The target is a Holliday junction resolvase, or possibly one domain of it, with the sequence MSSYGKRKGATFETSVMKWLRSKKVFAERLTKAGAKDEGDIVAMVAGQTYIFELKATKKIDLPKFWAEATVEAENYAKARGLDEIPPRYVIIKRRMAGIDKAWVVENLEQWIERNCE

The starting design is a 63-residue minibinder with the sequence SLEEAIEETMAELAENGSVDVEELKKELPGMDEKMAKSFLEFLKEVLAEQKAEKAKKGGKKNQ

Predicted starting complex, target first:
Amino acid sequence: MSSYGKRKGATFETSVMKWLRSKKVFAERLTKAGAKDEGDIVAMVAGQTYIFELKATKKIDLPKFWAEATVEAENYAKARGLDEIPPRYVIIKRRMAGIDKAWVVENLEQWIERNCE
Amino acid sequence: SLEEAIEETMAELAENGSVDVEELKKELPGMDEKMAKSFLEFLKEVLAEQKAEKAKKGGKKNQ
Repeated sequence: MSSYGKRKGATFETSVMKWLRSKKVFAERLTKAGAKDEGDIVAMVAGQTYIFELKATKKIDLPKFWAEATVEAENYAKARGLDEIPPRYVIIKRRMAGIDKAWVVENLEQWIERNCE
Repeated sequence: SLEEAIEETMAELAENGSVDVEELKKELPGMDEKMAKSFLEFLKEVLAEQKAEKAKKGGKKNQ
């Protein structure tokens, strides 16, 4: 893997974490010290934990990104013995736009479960 | 509830200036020690900003 792509991703993670904290949303980068990926950022809002998978690539492949985010949230919950898997989102960097303009993506099933059930 | 535990933690931090990390871990299930400490430092920063904002308003009143 090229150092350019790795460096670009790490910079985006830091920027998102700092932006969220500036909005009084707790956020912390997840380390890769464990055996399985658990996502890029964990955030907490009103006592609810969220797992964010961050993408800073030009090519957008939503089915793939969502599958990755889904598995990572499951890994996060399993590693910590949680009864419920936290909601997960894909955060997608927008080219030539501020950090606050990044896309936040979920699928319809999660949206319904969280907002209407 | 988890929301109540967070509110109690903020109140204790505001009054005493510190909170026991091990007790915080009990109230925040699923957080390891590193993450709980990070969260506590974040709460301290939030409180410090609130105090600084009050001090600026209080200073204006006292001028």

The site centres on the target's strand residues F26, E28, V42 and M44, bordered by helical R21 and loop residues K24, V25 and G47. The binder meets it mainly with M35, S38, F39, F42 and E49 of its third helix, joined by M31 from the preceding loop and L2 from the first helix. All structures and effects on binding described here are computed, not measured. Mutations always refer to the binder, and each mutant is compared with the baseline, the best design up to that point.

The first mutant is M35->R/F39->L. M35 rests on the target's F26, E28 and V42, and F39 on its F26 and M44. One would expect this mutant to bind more weakly than the starting design, which remains the baseline. It cannot be placed reliably on the target. A charge on a largely nonpolar patch and the loss of an aromatic ring are both plausible causes.

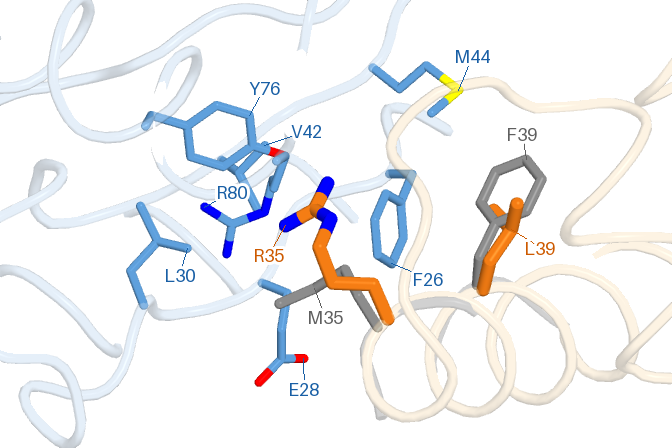
M35->R/F39->L laid onto the earlier pose near target F26, E28, V42 and M44, with old side chains gray, new ones orange and target residues blue. Dashes in these pictures mark polar contacts in a single prediction; the description keeps to bonds found in a majority of the models.

F39->Y/E49->D adds a hydroxyl to that same ring and shortens the acid that pairs with the target's K24. With both in the sequence, predicted affinity is about unchanged, and neither is kept. Y39 still lies on target F26 and M44, and D49 retains the salt bridge, so both appear to do their predecessors' work.

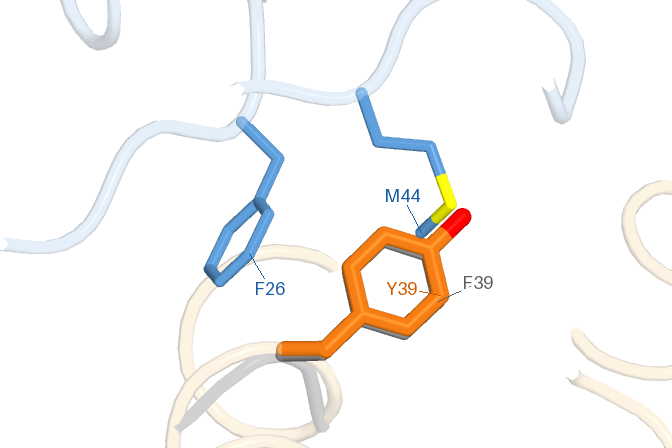
F39->Y beside target F26 and M44.

L2->N/M31->Q puts amides in place of the leucine against target G47 and the methionine against target F26 and M44. The computed affinity is much the same, so the baseline stands. Q31 has no lasting contact, but N2 hydrogen-bonds to the backbone of G47 and binder P29 settles against target L82. These gains may offset the loss.

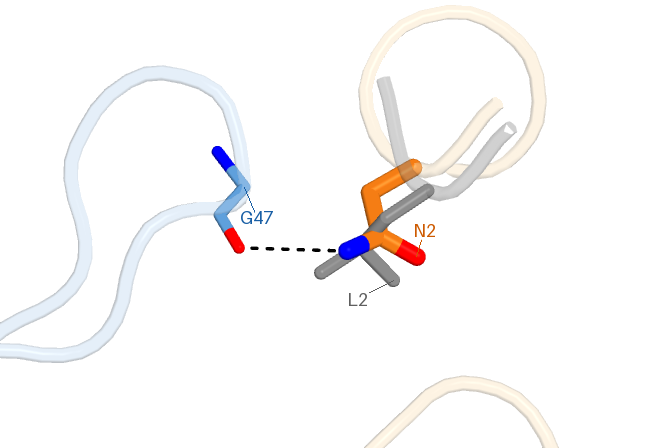
L2->N beside target G47.

P29->G/F39->M changes a loop proline that grazes target L82, together with the ring on target F26 and M44. Predicted binding is essentially untouched, and the pair is set aside. G29 remains marginal, while M39 keeps F26 but not M44. Position 39 evidently need not be aromatic, at least in this combination.

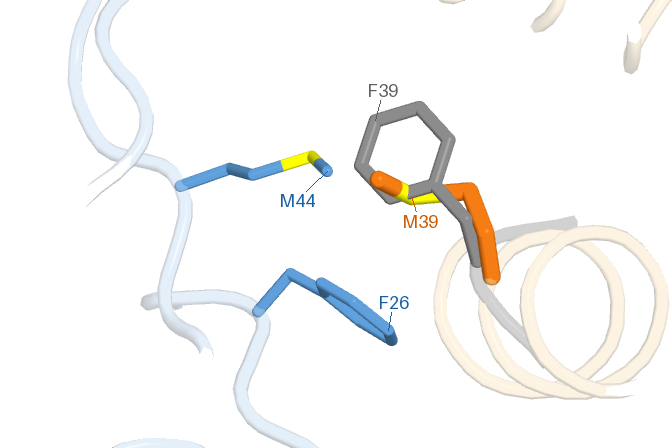
F39->M beside target F26 and M44.

F39->W/F42->L enlarges the ring over target F26 and M44 and removes the one spanning target R21, K24, V25 and F26. The predicted verdict is impairment, and the baseline is retained. No dependable bound arrangement emerges. Tryptophan may crowd its site, or leucine may cover too little of the neighbouring one.

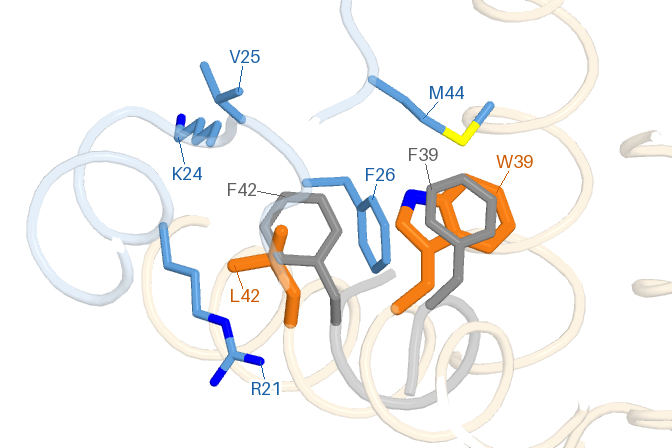
F39->W/F42->L near target R21, K24, V25, F26 and M44.

E3->M/F42->W replaces a glutamate that brushes target A46 and enlarges the ring at position 42. One would expect binding about as tight as the baseline's, and the mutant is not adopted. W42 covers the same target residues as the phenylalanine, suggesting room for a larger ring. M3 finds no stable partner. Binder K34 gains contacts with target E28 and R29, while binder F39 loses target M44.

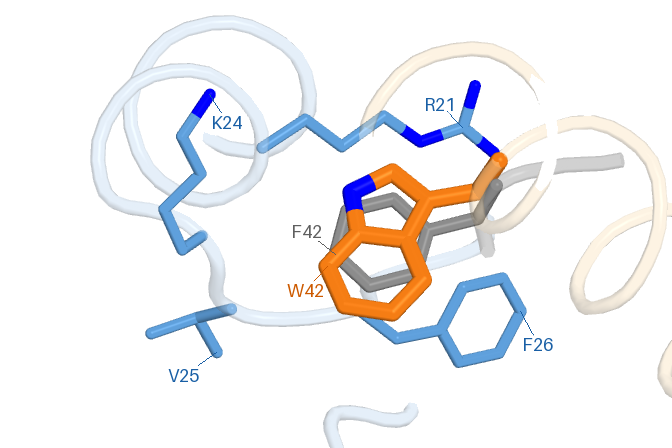
F42->W against target R21, K24, V25 and F26.

K34->Y/E49->K alters a lysine that only skims target T31 and reverses the charge facing target K24. Modelled affinity stays roughly level, as does the choice of baseline. Y34 lies against target E28 and A33, whereas K49 makes no persistent contact. Either the salt bridge contributes little or the tyrosine compensates for it.

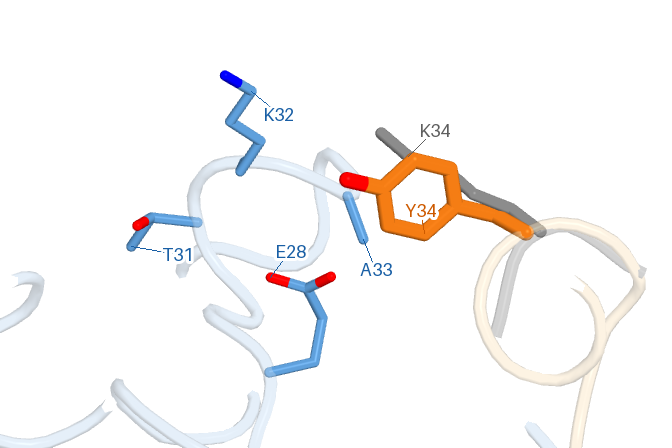
K34->Y near target E28, T31 and A33.

L2->M/G30->E changes the leucine on target G47 and a loop glycine at the fringe of target Y76, R80 and L82. The predicted affinity is higher, and this mutant becomes the baseline. M2 stays on G47. E30 packs against target M44, T49, Y76 and L82, hydrogen-bonds to T49 and Y76, and makes a backbone hydrogen bond with R80, although binder F39 gives up M44. Glutamate suits such a site, offering methylenes for packing and a carboxylate for the hydroxyl groups. It is the likelier source of the gain, though it is not tested alone.

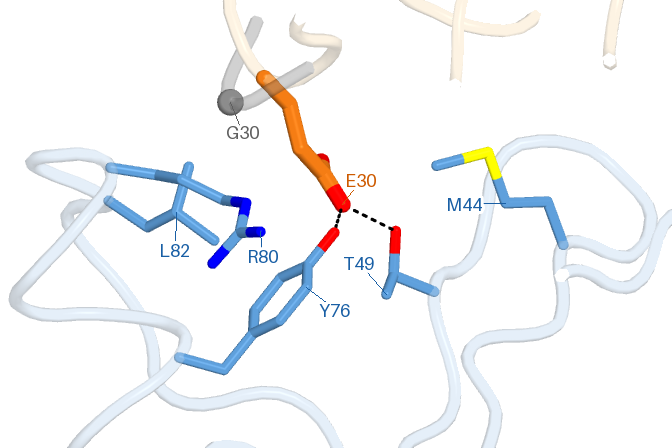
G30->E among target M44, T49, Y76, R80 and L82.

M31->L/F42->Y branches the side chain now resting on target M44 and adds a hydroxyl to the ring across target R21, K24, V25 and F26. Binding would probably be severely compromised, so the pair is dropped. L31 keeps M44. Y42 loses R21 but hydrogen-bonds to the backbone of target K24 and F26, and binder D32 forms a salt bridge with target R80. These contacts do not readily explain so large a decline, and they show that added polar bonds need not improve a design.

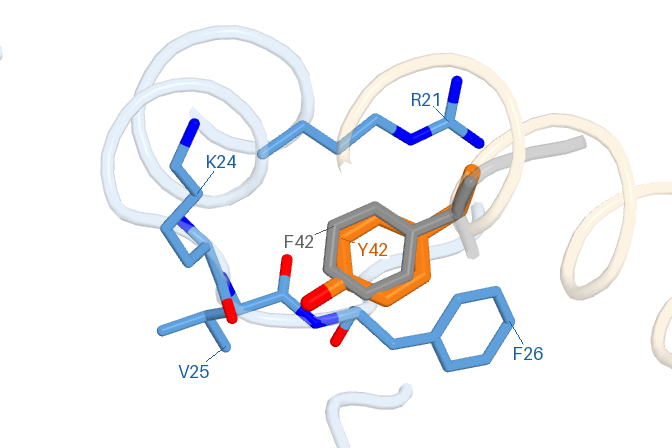
F42->Y near target R21, K24, V25 and F26.

E3->V/I6->M concerns the first helix, where E3 now lies on target A46 and I6 scarcely reaches target G47. The predicted verdict is improvement, and both mutations enter the baseline. V3 stays on A46, and M6 only brushes target M44. A small nonpolar side chain may match alanine better than an acid does, but the contacts change too little to establish this.

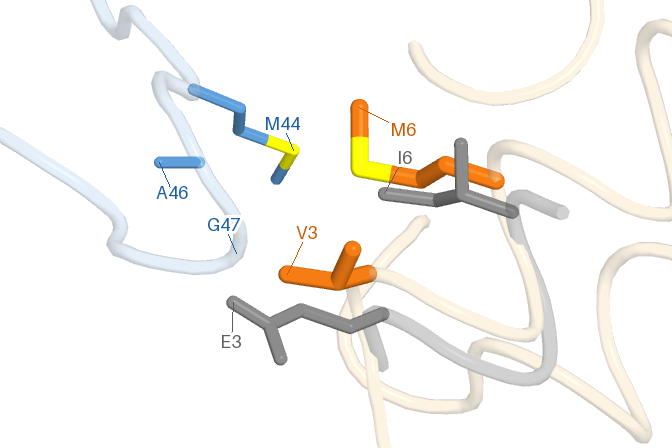
E3->V/I6->M near target M44, A46 and G47.

V3->F/E49->V enlarges the residue on target A46 and removes the acid paired with target K24. One would expect much weaker binding, and the baseline is kept. F3 still touches A46, V49 has no regular partner, and binder E30 loses target M44. Since the salt bridge was lost earlier without evident cost, the bulky ring may be shifting the binder, though valine could also disfavor the third helix.

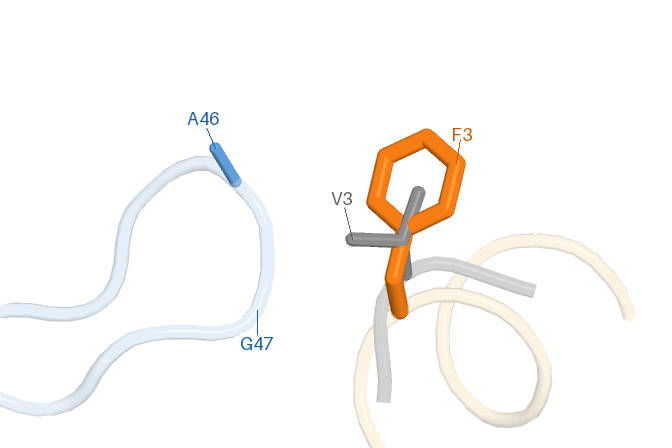
V3->F beside target A46 and G47.

L47->A/A52->K changes two third-helix residues, neither in sustained contact with the target. Predicted affinity is lower, and neither is carried forward. The new residues are equally detached, but the salt bridge from binder E49 to target K24 disappears. The effect is presumably indirect, perhaps through the packing or position of the helix.

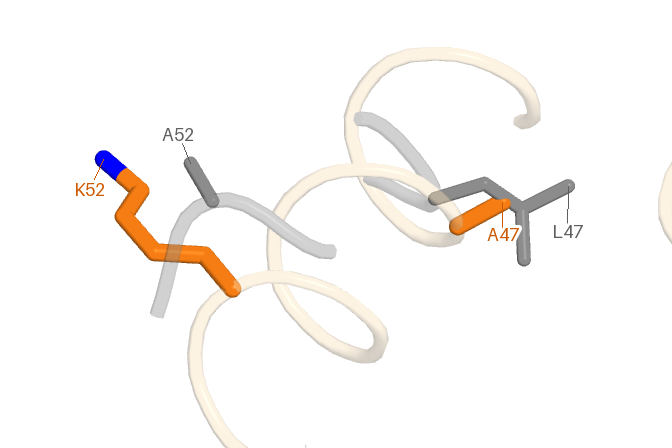
L47->A/A52->K, with no target residue close enough to draw.

M2->F/S38->D changes the methionine on target G47 and a serine that hydrogen-bonds to target R21 and E28 while packing on F26 and E28. The computed affinity is far lower, leaving the baseline in place. The mutant has no convincing pose. Aspartate would bring a negative charge close to E28 and cannot ordinarily donate a hydrogen bond as serine does, although the ring at position 2 may share the blame.

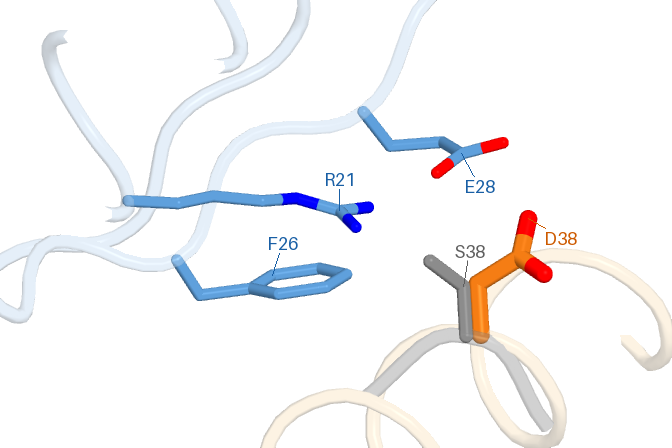
S38->D near target R21, F26 and E28.

M10->K/E27->A involves residues of the first and second helices that have no consistent target contact. Predicted binding is improved, and this mutant takes over as the baseline. Neither new residue engages the target, yet binder V3 now reaches target G47 and binder M31 regains target F26. A subtle change in how the helices sit, or the more positive net charge, might be responsible.

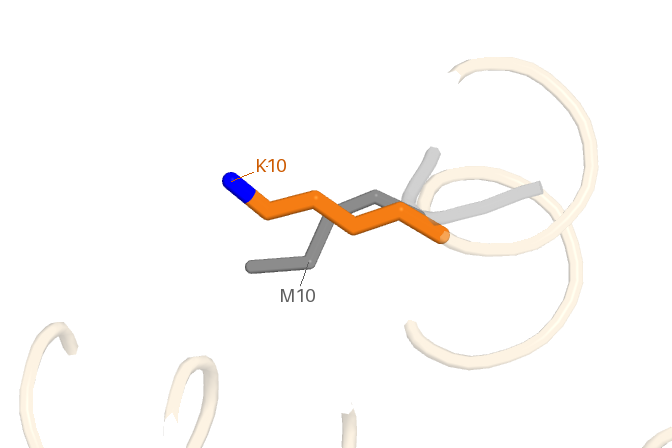
M10->K, with no target residue near enough to show.

M2->A/F39->N trims the methionine that now spans target M44, G47 and Q48 and makes the residue on target F26 polar. The predicted verdict is severe impairment, and the mutant is discarded. Its position on the target becomes uncertain. Losing nonpolar surface in both places is a likely cause; because position 2 earlier accepted asparagine, suspicion falls somewhat more on N39.

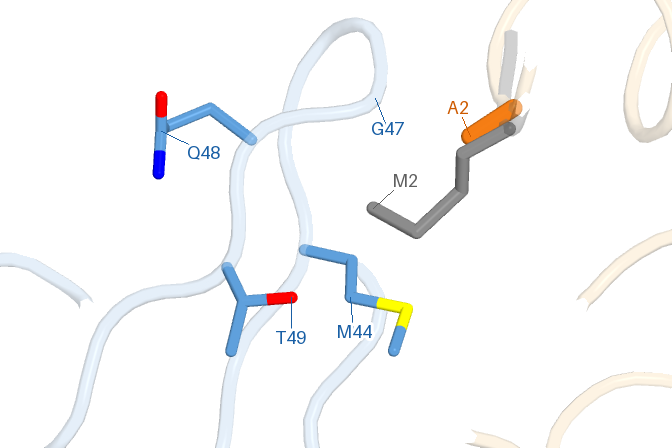
M2->A near target M44, G47, Q48 and T49.

E30->V/K34->E replaces the glutamate among target M44, T49, Y76, R80 and L82, and the lysine that now packs on target E28 and hydrogen-bonds to T31 and the backbone of R29. One would expect far weaker binding, so the baseline holds. V30 has only target L82 and a backbone hydrogen bond with Y76, and E34 disengages. Binder M6 gains target M44, but V3 loses target G47 and M31 loses target F26. Valine cannot reproduce the carboxylate's bonds, and E34 is probably repelled by target E28.

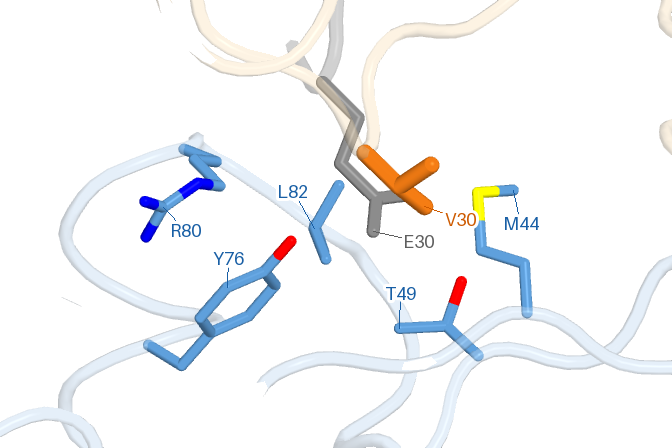
E30->V near target M44, T49, Y76, R80 and L82.

The best design overall carries L2->M/E3->V/I6->M/M10->K/E27->A/G30->E. It has a confidently modelled interface and is predicted to bind far better than the starting design. Its sequence is SMVEAMEETKAELAENGSVDVEELKKALPEMDEKMAKSFLEFLKEVLAEQKAEKAKKGGKKNQ

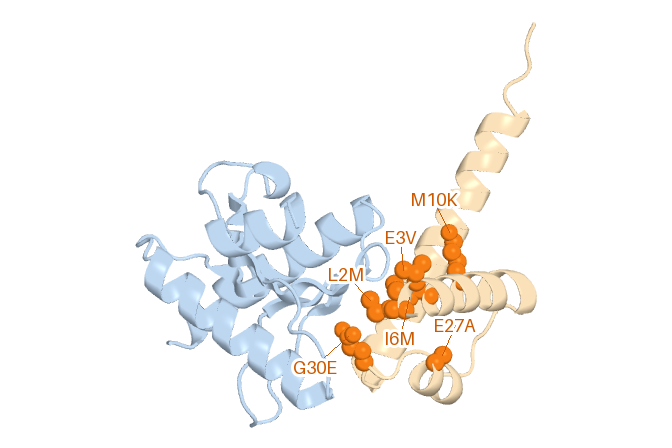
The final complex, with the target pale blue, the binder pale orange and side chains that differ from the start as orange spheres.

The predictions favor a binder that covers the target's F26, V42 and M44 with nonpolar side chains, here M31, M35 and F39, with tyrosine or methionine also accepted at 39. Binder position 42 suits phenylalanine or tryptophan across target R21, K24, V25 and F26. Around this core they favor glutamate at 30 for target T49 and Y76, serine at 38 between target R21 and E28, and methionine at 2 and valine at 3 against the target's A46–G47 loop. Lysine or tyrosine at 34 can meet target E28, while the acid at 49 pairs with target K24 but seems replaceable in some settings.

The predictions argue against acids facing target E28, arginine at 35, asparagine at 39, leucine or tyrosine at 42, valine at 30 and large rings at 2 or 3. Each of these warnings rests on a double mutant and is therefore provisional. Residues away from the interface also deserve attention, since changing them moves predicted binding in both directions.